Student: How does a small protein grip a site made of greasy side chains, exposed backbone and a few arginines? That is the problem posed by the antitoxin of a type II RES/Xre toxin-antitoxin system from Geoalkalibacter halelectricus.

The target sequence: MIRHLSHGDQGRESDMTGQAIAKTLGLDEQGESPMALVEIVRRGLPREALEALASSLRVSLSDLAEILPVSPRTLQRYSASKVRLLPKELSDHMLQIAKVYVRALEVFEDEERALAWLHAPIMSLGGKVPLSLLDTSAGVDLVMTTLGRIEYGVFA

The starting minibinder, 68 residues long: MSRREREEEARERLLELVGYWPVSASRELAPVAERDPEEAVDRAIRLAEEDGLPGLRALRQVRRALDA

The predicted pose of the binder on its target:
């Protein structure tokens, strides 16, 4: 969330979060609401969302493929083919990763610091890199919990 | 509580707090904390101020506890 609700944006907070997620995935304004994102993921994200997500995370497509995971051969097929929409399961995983990125932006209130954290080994995560843990839903949950602890818990 | 006990608590709390930082920001603090917890806490506060790392309020509380 790049802008906080404390500026009087009443009733639009979920739209601003959805807007940030849509931007992370390279979607236009049609993906702004939580329900719109559900519909988009059910249909499948556009192929271009792979490059958009990689760009947002400051990783190569190859690095992103390891996180998802997607084999190098499958990634090449998406990049080279006329595939318009990605599979639903892959799209949902990409949505989960985008949510982690947006949550990190919210917690750190700075893109450079959020990315630095996501890319670095973190001792409270057993020395693991947060991005490397996003290959499973359990890892996504762990990173999200850790971000919540940074915002509301350990430092209180 | 003795000074040794306050230093042990500060070291433990410091290392917990900076465990949420990127390792590049915190890697030098563990050796300093083993030998001189007060210096380690002071360095952590400077890093948090300079680099915008989370936990500045909690680190200042740790610093105050060392002075009790």
């Amino acid at each position: 969330m790049i802008r906080h609700l404390s500026h009087g944006d009443q009733g639009r907070e979920s739209d601003m979060t959805g807007q940030a997620i849509a931007k992370t995935l390279g979607l236009d304004e049609q993906g702004e609401s939580p329900m719109a994102l559900v519909e988009i993921v059910r249909r499948g994200l556009p192929r271009e969302a792979l490059e958009a997500l990689a760009s947002s995370l400051r990783v190569s497509l190859s690095d992103l493929a390891e996180i998802l995971p997607v084999s190098p051969r499958t990634l090449q097929r998406y990049s080279a083919s006329k595939v318009r929409l990605l599979p639903k399961e892959l799209s949902d995983h990409m949505l989960q990763i985008a949510k982690v990125y947006v949550r990190a932006l919210e917690v750190f209130e700075d893109e450079e610091r959020a990315l630095a954290w996501l890319h670095a080994p973190i001792m409270s995560l057993g020395g693991k890199v947060p991005l490397s843990l996003l290959d499973t839903s359990a890892g996504v949950d762990l990173v999200m919990t850790t971000l919540g602890r940074i915002e509301y818990g350990v430092f209180a | 509580m003795s000074r040794r006990e306050r230093e042990e608590e500060a070291r433990e709390r410091l290392l917990e707090l900076v465990g949420y930082w990127p390792v590049s920001a915190s890697r030098e603090l563990a050796p300093v904390a083993e030998r001189d917890p007060e210096e380690a806490v002071d360095r952590a506060i400077r890093l948090a101020e300079e680099d915008g790392l989370p936990g500045l309020r909690a680190l200042r509380q740790v610093r105050r506890a060392l002075d009790a």

Tutor: It has to bury nonpolar surface without leaving polar groups short of partners. All structures and binding effects here are computed, not measured. Residues we name above 100 are the target's, and the rest are the binder's. Each mutant is compared with the reference, the best design so far.

Student: Take valine in place of Tyr20, leucine in place of Gly52 and tyrosine in place of Pro54. Tyr20 lies against Ser124, Thr146, Arg149, Ile150 and Val154, and its backbone hydrogen-bonds to Trp117. Gly52 grazes Arg113, and Pro54 meets Phe108, Ile150 and Phe155. True or false: these mutations weaken predicted binding.

Tutor: True, and greatly. No reliable bound arrangement emerges. Valine may leave tyrosine's space unfilled, but the mutations cannot be judged separately.

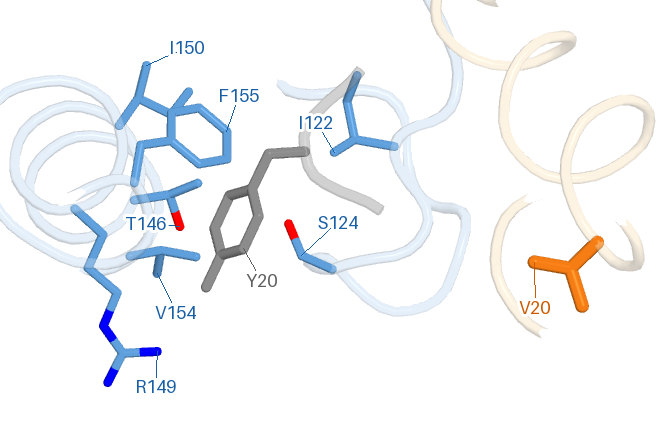
Valine in place of Tyr20, laid onto the reference pose near Arg149 and Ile150, with the old side chain gray, the new one orange and target residues blue. Dashes in these pictures mark polar contacts in a single prediction; the text follows the consensus of the predictions, so the two can differ.

Student: Now tryptophan in place of Leu17 and leucine in place of Gly19, both in the first helix. Leu17 touches Val154 and Phe155, while Gly19 hydrogen-bonds through its backbone to Met123 and Ser124. True or false: predicted binding changes very little.

Tutor: False; it deteriorates. Tryptophan adds contact with Gly153, but position 19 loses its bond to Met123. A side chain there may hinder the close approach of the backbones.

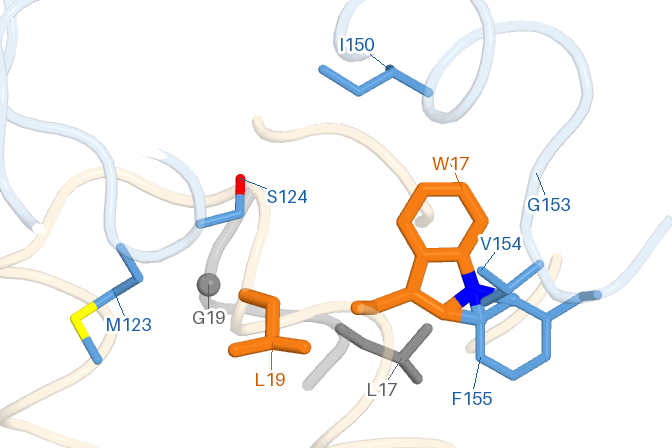
Leucine in place of Gly19 and tryptophan in place of Leu17, with Met123, Ser124, Val154 and Phe155.

Student: Consider glutamate in place of both Arg27 and Arg64, with leucine in place of Gly55. Neither arginine has lasting target contact, and Gly55, in a loop, only brushes Phe155. Is the modelled association less stable?

Tutor: No, it becomes more stable, and this mutant becomes the reference. Leu55 nestles against Ile150, Gly153 and Val154, while the glutamates stay clear. Extra nonpolar burial is a plausible cause, though the charge changes may contribute.

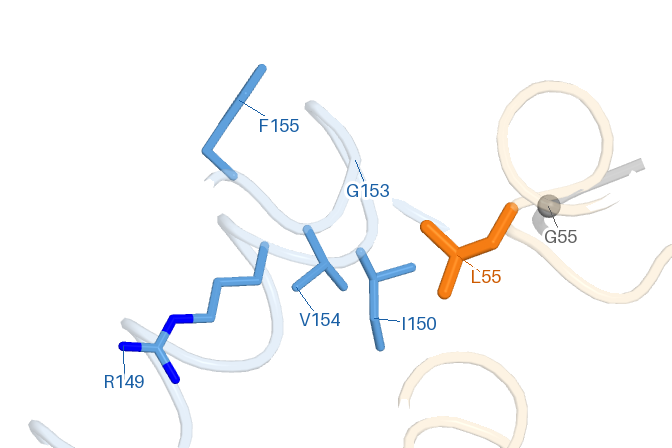
Leucine in place of Gly55, near Ile150, Gly153 and Val154.

Student: Loop residue Pro22 rests on Trp117 and Ala120. Is methionine in place of Pro22 likely to make the binder stickier?

Tutor: No, likely far less sticky, with no dependable docking predicted. Methionine is also nonpolar, so the loss suggests that proline's compact ring or its restraint on the backbone matters.

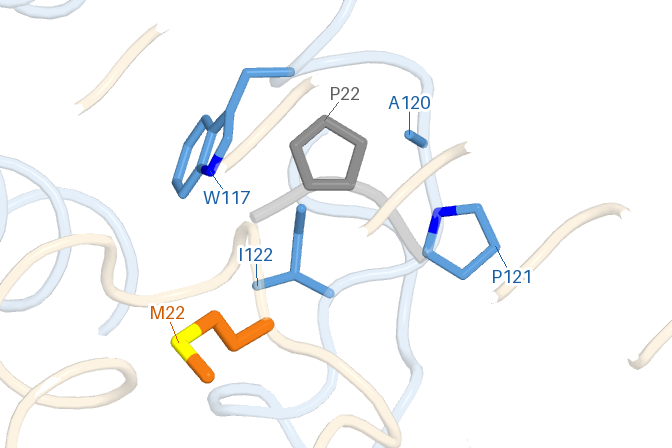
Methionine in place of Pro22, laid onto the reference pose beside Trp117 and Ala120.

Student: Choose one label for serine in place of Leu55, which touches Ile150, Gly153 and Val154: beneficial, detrimental or neutral.

Tutor: Detrimental, by prediction. Serine holds no steady contact, and elsewhere Tyr20 loses Val154 and Pro22 loses Trp117. This single mutation supports the idea that leucine's greasy bulk helps seat the binder.

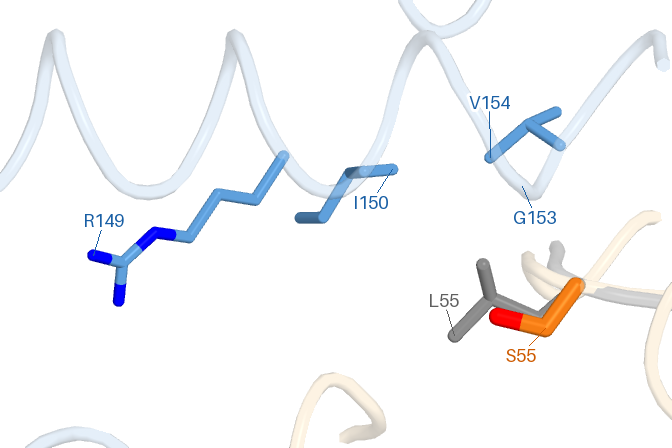
Serine in place of Leu55, near Ile150, Gly153 and Val154.

Student: Take aspartate in place of Glu16, isoleucine in place of Val23 and tyrosine in place of Pro54. Glu16 skims Val154, and Pro54 now meets Phe108 and Ile150. Val23 touches Met123 and Pro121, pairing backbones with the latter. True or false: predicted binding weakens.

Tutor: True, by a wide margin. Asp16 loses contact, Ile23 adds Ile122, and Tyr54 keeps proline's partners. Tyr20 again loses Val154, and Pro22 loses Trp117. The binder may sit less snugly, but no single mutation can be blamed.

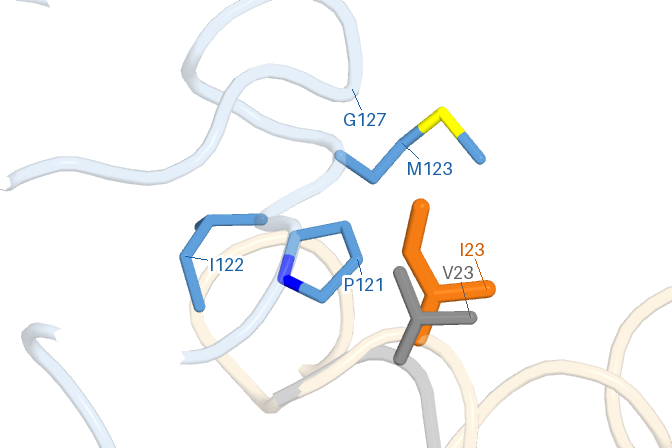
Isoleucine in place of Val23, with Pro121, Ile122 and Met123.

Student: What about phenylalanine in place of Arg13, lysine in place of Glu16 and aspartate in place of Tyr20? Arg13 hydrogen-bonds to the Val154 backbone, Glu16 skims that residue, and Tyr20 spans Ser124 to Val154. True or false: predicted binding hardly changes.

Tutor: False; it worsens. Phe13 trades its hydrogen bond for contact with Phe155, Lys16 has no steady partner, and Pro22 loses Trp117. Asp20 forms a salt bridge with Arg149 and a hydrogen bond with Ser124, but gives up Val154. These polar gains apparently do not repay the combined losses.

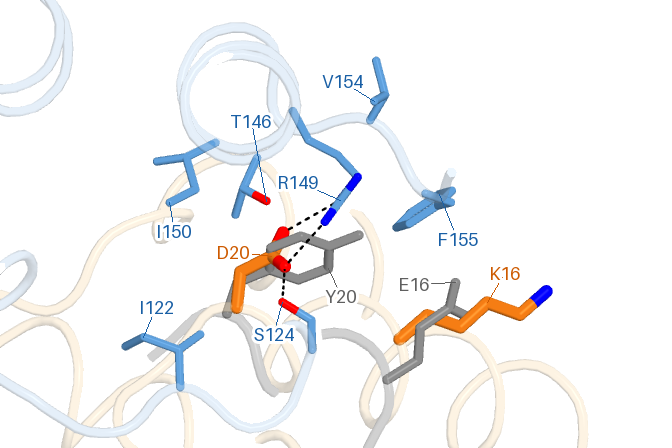
Aspartate in place of Tyr20 and lysine in place of Glu16, with Ser124, Arg149 and Val154.

Student: Try arginine in place of Tyr20, beside Arg149 and Ile150, with isoleucine in place of Val23, on Pro121 and Met123. Is the modelled association less stable?

Tutor: Yes, much less, and its geometry is uncertain. A positive charge next to Arg149 could be repelled, although the isoleucine may share responsibility.

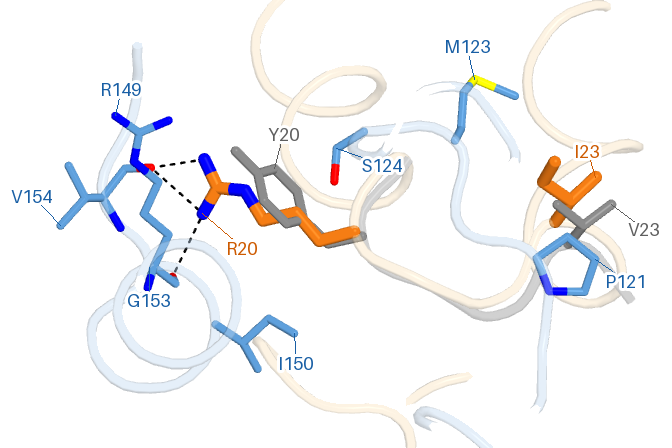
Arginine in place of Tyr20 and isoleucine in place of Val23, with Pro121, Met123 and Arg149.

Student: Is alanine in place of Pro22, against Trp117 and Ala120, likely to make the binder stickier?

Tutor: No, likely much less sticky, with no trustworthy pose. Since small alanine fares as poorly as long methionine, crowding alone seems an unlikely explanation. Proline probably shapes the loop.

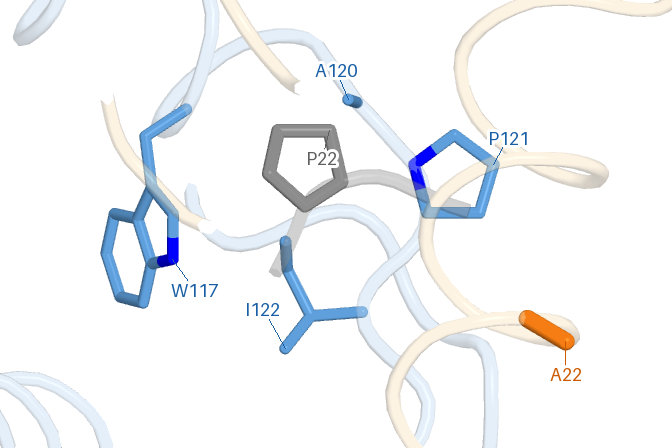
Alanine in place of Pro22, laid onto the reference pose near Trp117 and Ala120.

Student: Trp21 makes only glancing contact with Pro121, Ile122 and Met123. Is valine in place of Trp21 beneficial, detrimental or neutral?

Tutor: Strongly detrimental in the prediction, which finds no convincing complex. Such light contacts don't explain that. Tryptophan may support the binder's own structure between Tyr20 and Pro22.

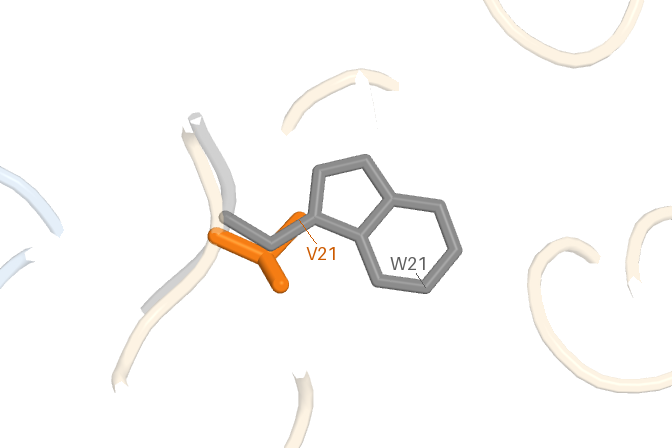
Valine in place of Trp21, with no target residue close enough to be drawn.

Student: Ala58, in the fourth helix, has no steady target contact in the reference. True or false: glutamate in place of Ala58 weakens predicted binding.

Tutor: False, it strengthens, giving a new reference. Glu58 lightly touches Gly153 and Val154, and Arg13 gains contact with Ala156. The longer side chain may help by reaching the target's tail, though these modest contacts only partly explain the gain.

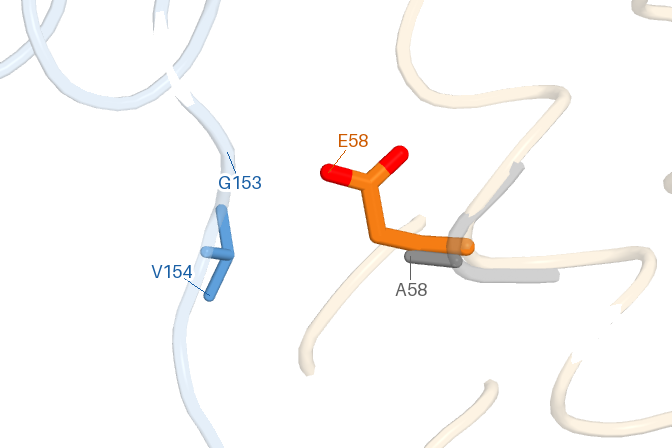
Glutamate in place of Ala58, near Gly153 and Val154.

Student: Glu16 now lies firmly against Val154. True or false: aspartate in place of Glu16 changes predicted binding very little.

Tutor: False; it declines, and the contact disappears. Aspartate has the same charge but is one carbon shorter, so reach seems to matter.

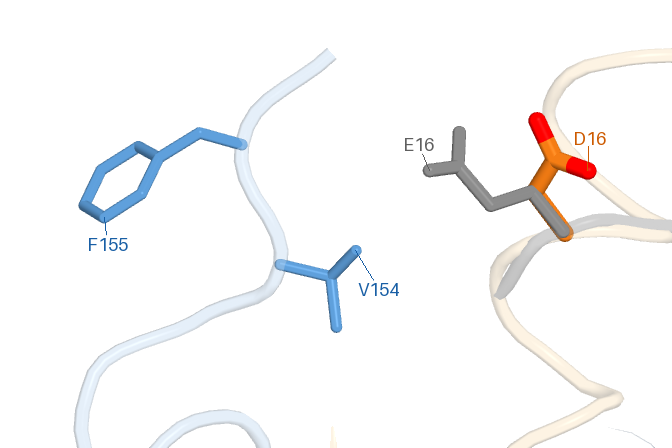
Aspartate in place of Glu16, with Val154 and Phe155.

Student: Take phenylalanine in place of Leu17, which touches Val154, and serine in place of Pro22, on Trp117 and Ala120. Does the modelled association become less stable?

Tutor: Yes, far less, with no clear binding mode. Losing proline could suffice, given the earlier replacements, so we learn little about phenylalanine.

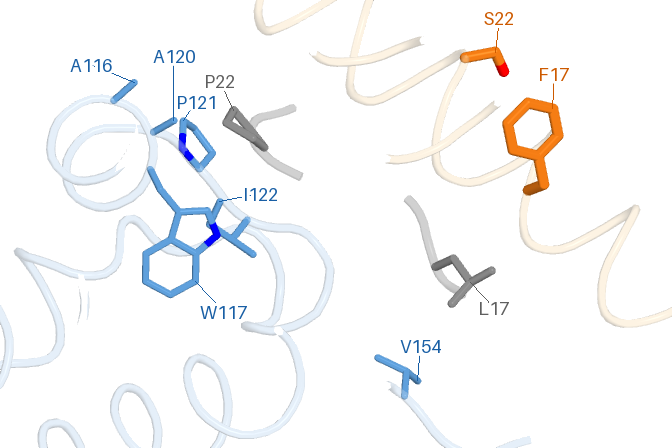
Serine in place of Pro22 and phenylalanine in place of Leu17, laid onto the reference pose with Trp117, Ala120 and Val154.

Student: Gly19 bonds to Met123 and Ser124, and Leu55 now meets Ile150 and Val154. Are arginine in place of Gly19 and asparagine in place of Leu55 likely to make the binder stickier?

Tutor: No, likely far less sticky. Arg19 leans on Ser124 but loses the Met123 bond, as leucine did, and Asn55 merely grazes Ile150. Pro22 and Val23 gain Ile122, while Pro22 loses Trp117. Poorer backbone pairing and reduced nonpolar burial may both count.

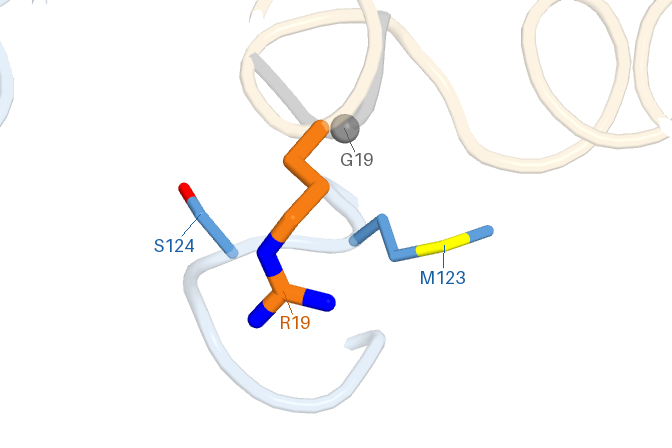
Arginine in place of Gly19, beside Met123 and Ser124.

Student: Choose a label for tyrosine in place of Gly19, arginine in place of Tyr20 and leucine in place of Glu58. The originals respectively bond to Met123 and Ser124, lie against Arg149 and its neighbours, and brush Gly153 and Val154.

Tutor: Predicted to be severely detrimental, leaving no credible placement. Crowding at 19 and repulsion at 20 are both plausible, and leucine's effect is hidden.

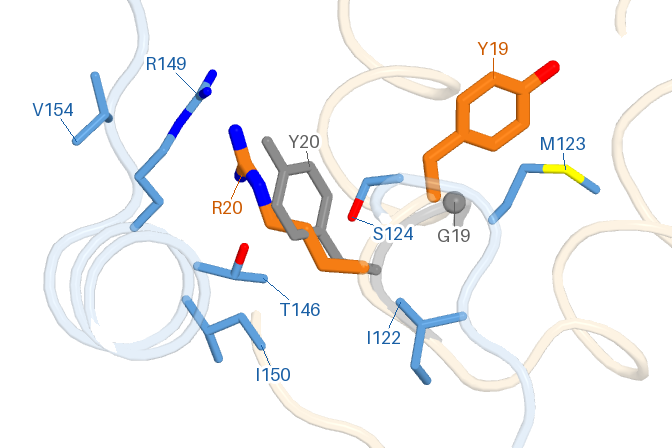
Arginine in place of Tyr20 and tyrosine in place of Gly19, with Met123, Ser124 and Arg149.

Student: Pro54 sits against Phe108 and Ile150. True or false: lysine in place of Pro54 weakens predicted binding.

Tutor: True, sharply. Lysine keeps both partners, touches Val107 and hydrogen-bonds to its backbone. Val23 gains Ile122, while Arg13 loses Ala156. The contacts don't explain so large a drop. Both tyrosine-containing mutants also fared badly, so proline's small, rigid ring may be what suits this loop.

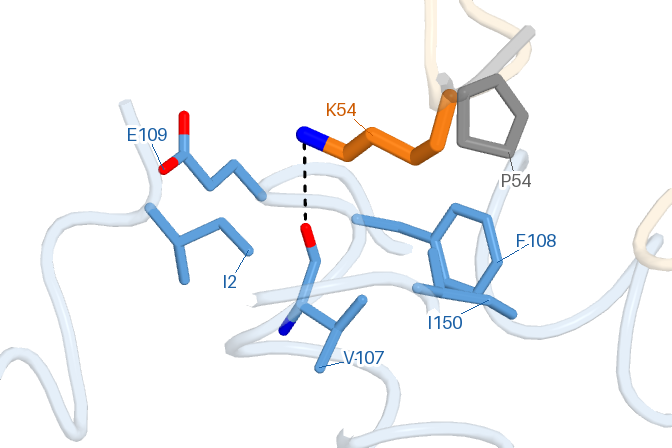
Lysine in place of Pro54, with Val107, Phe108 and Ile150.

Student: Consider glutamate in place of Arg13, phenylalanine in place of Tyr20 and arginine in place of Leu55. Arg13 engages Val154 and Ala156, while Tyr20 and Leu55 share Ile150 and Val154. True or false: predicted binding barely shifts.

Tutor: False; it falls steeply, and the binder's position is unresolved. Arginine may suit leucine's nonpolar patch poorly. With the other mutations present, we cannot tell whether tyrosine's hydroxyl matters.

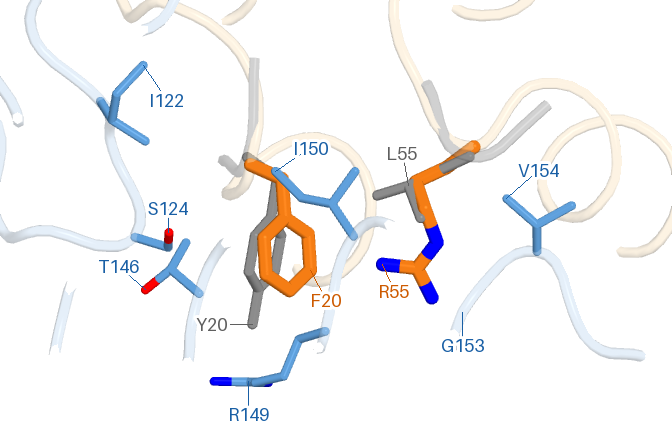
Phenylalanine in place of Tyr20 and arginine in place of Leu55, with Arg149, Ile150 and Val154.

Student: Take asparagine in place of Pro22, on Trp117 and Ala120, and isoleucine in place of Glu58, which grazes Gly153 and Val154. Is the modelled association less stable?

Tutor: Yes, drastically, with no settled pose. That fits the other replacements of Pro22 and leaves isoleucine's role unknown.

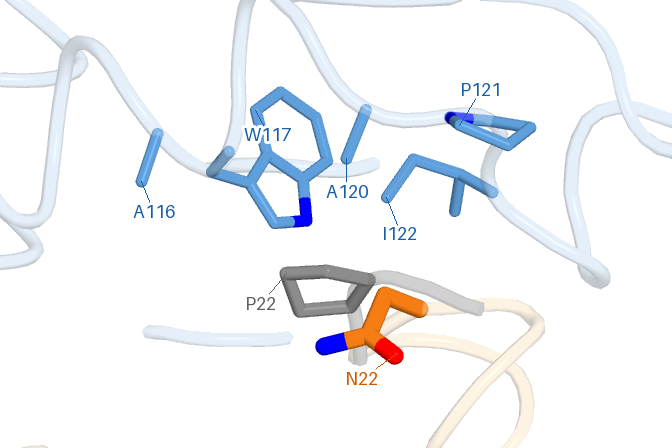
Asparagine in place of Pro22, near Trp117 and Ala120.

Student: Arg13 bonds to the Val154 backbone and touches Ala156, while Gln61 has no lasting target contact. Are glutamine in place of Arg13 and glutamate in place of Gln61 likely to make the binder stickier?

Tutor: Yes, likely stickier, so both are kept. Gln13 gives up arginine's contacts and lies against Phe155. Glu16 and Leu17 also gain Phe155, and Glu58 settles against Gly153, while Glu61 stays clear. The target's tail may fit better, though neither mutation earns the credit alone.

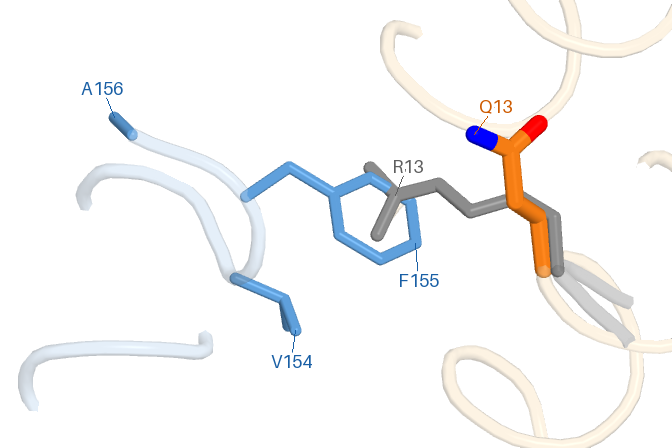
Glutamine in place of Arg13, with Val154, Phe155 and Ala156.

Student: Which design is best overall?

Tutor: That last mutant, predicted to bind far better than the start, with a confidently modelled interface. It carries Gln13, Glu27, Leu55, Glu58, Glu61 and Glu64.

Its sequence: MSRREREEEAREQLLELVGYWPVSASEELAPVAERDPEEAVDRAIRLAEEDGLPLLRELREVREALDA

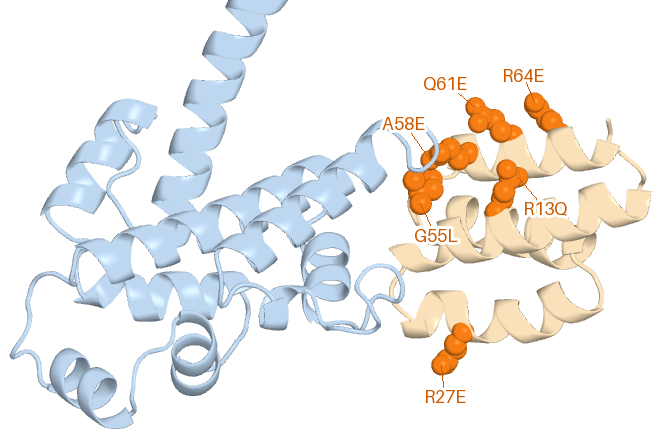
The whole final complex, target pale blue and binder pale orange, with side chains that differ from the start as orange spheres.

Student: So what does this target want from a binder?

Tutor: The predictions favor keeping the stretch from 19 to 23. Gly19 and Val23 pair backbones with the target's Pro121 to Ser124 loop, Tyr20 lays a broad ring beside Arg149 and Ile150, and Pro22 rests on Trp117. Trp21 seems needed despite its light contact. The evidence is firmest for Trp21 and Pro22, which were mutated alone.

They also favor proline at 54 against Phe108 and a sizeable nonpolar residue at 55 against Ile150 and Val154, with the backbone of Asp51 bonding to Arg113. Around the target's tail, Gln13, Leu17 and the full length of Glu16 cover Val154 and Phe155, while Glu58 hydrogen-bonds to their backbone in the final model.

They argue against replacing Pro22 or Pro54, shrinking 16 or 21, and making 55 polar. Less certainly, they discourage a side chain at 19 or a positive charge at 20. A new hydrogen bond or salt bridge is no assurance of better predicted binding.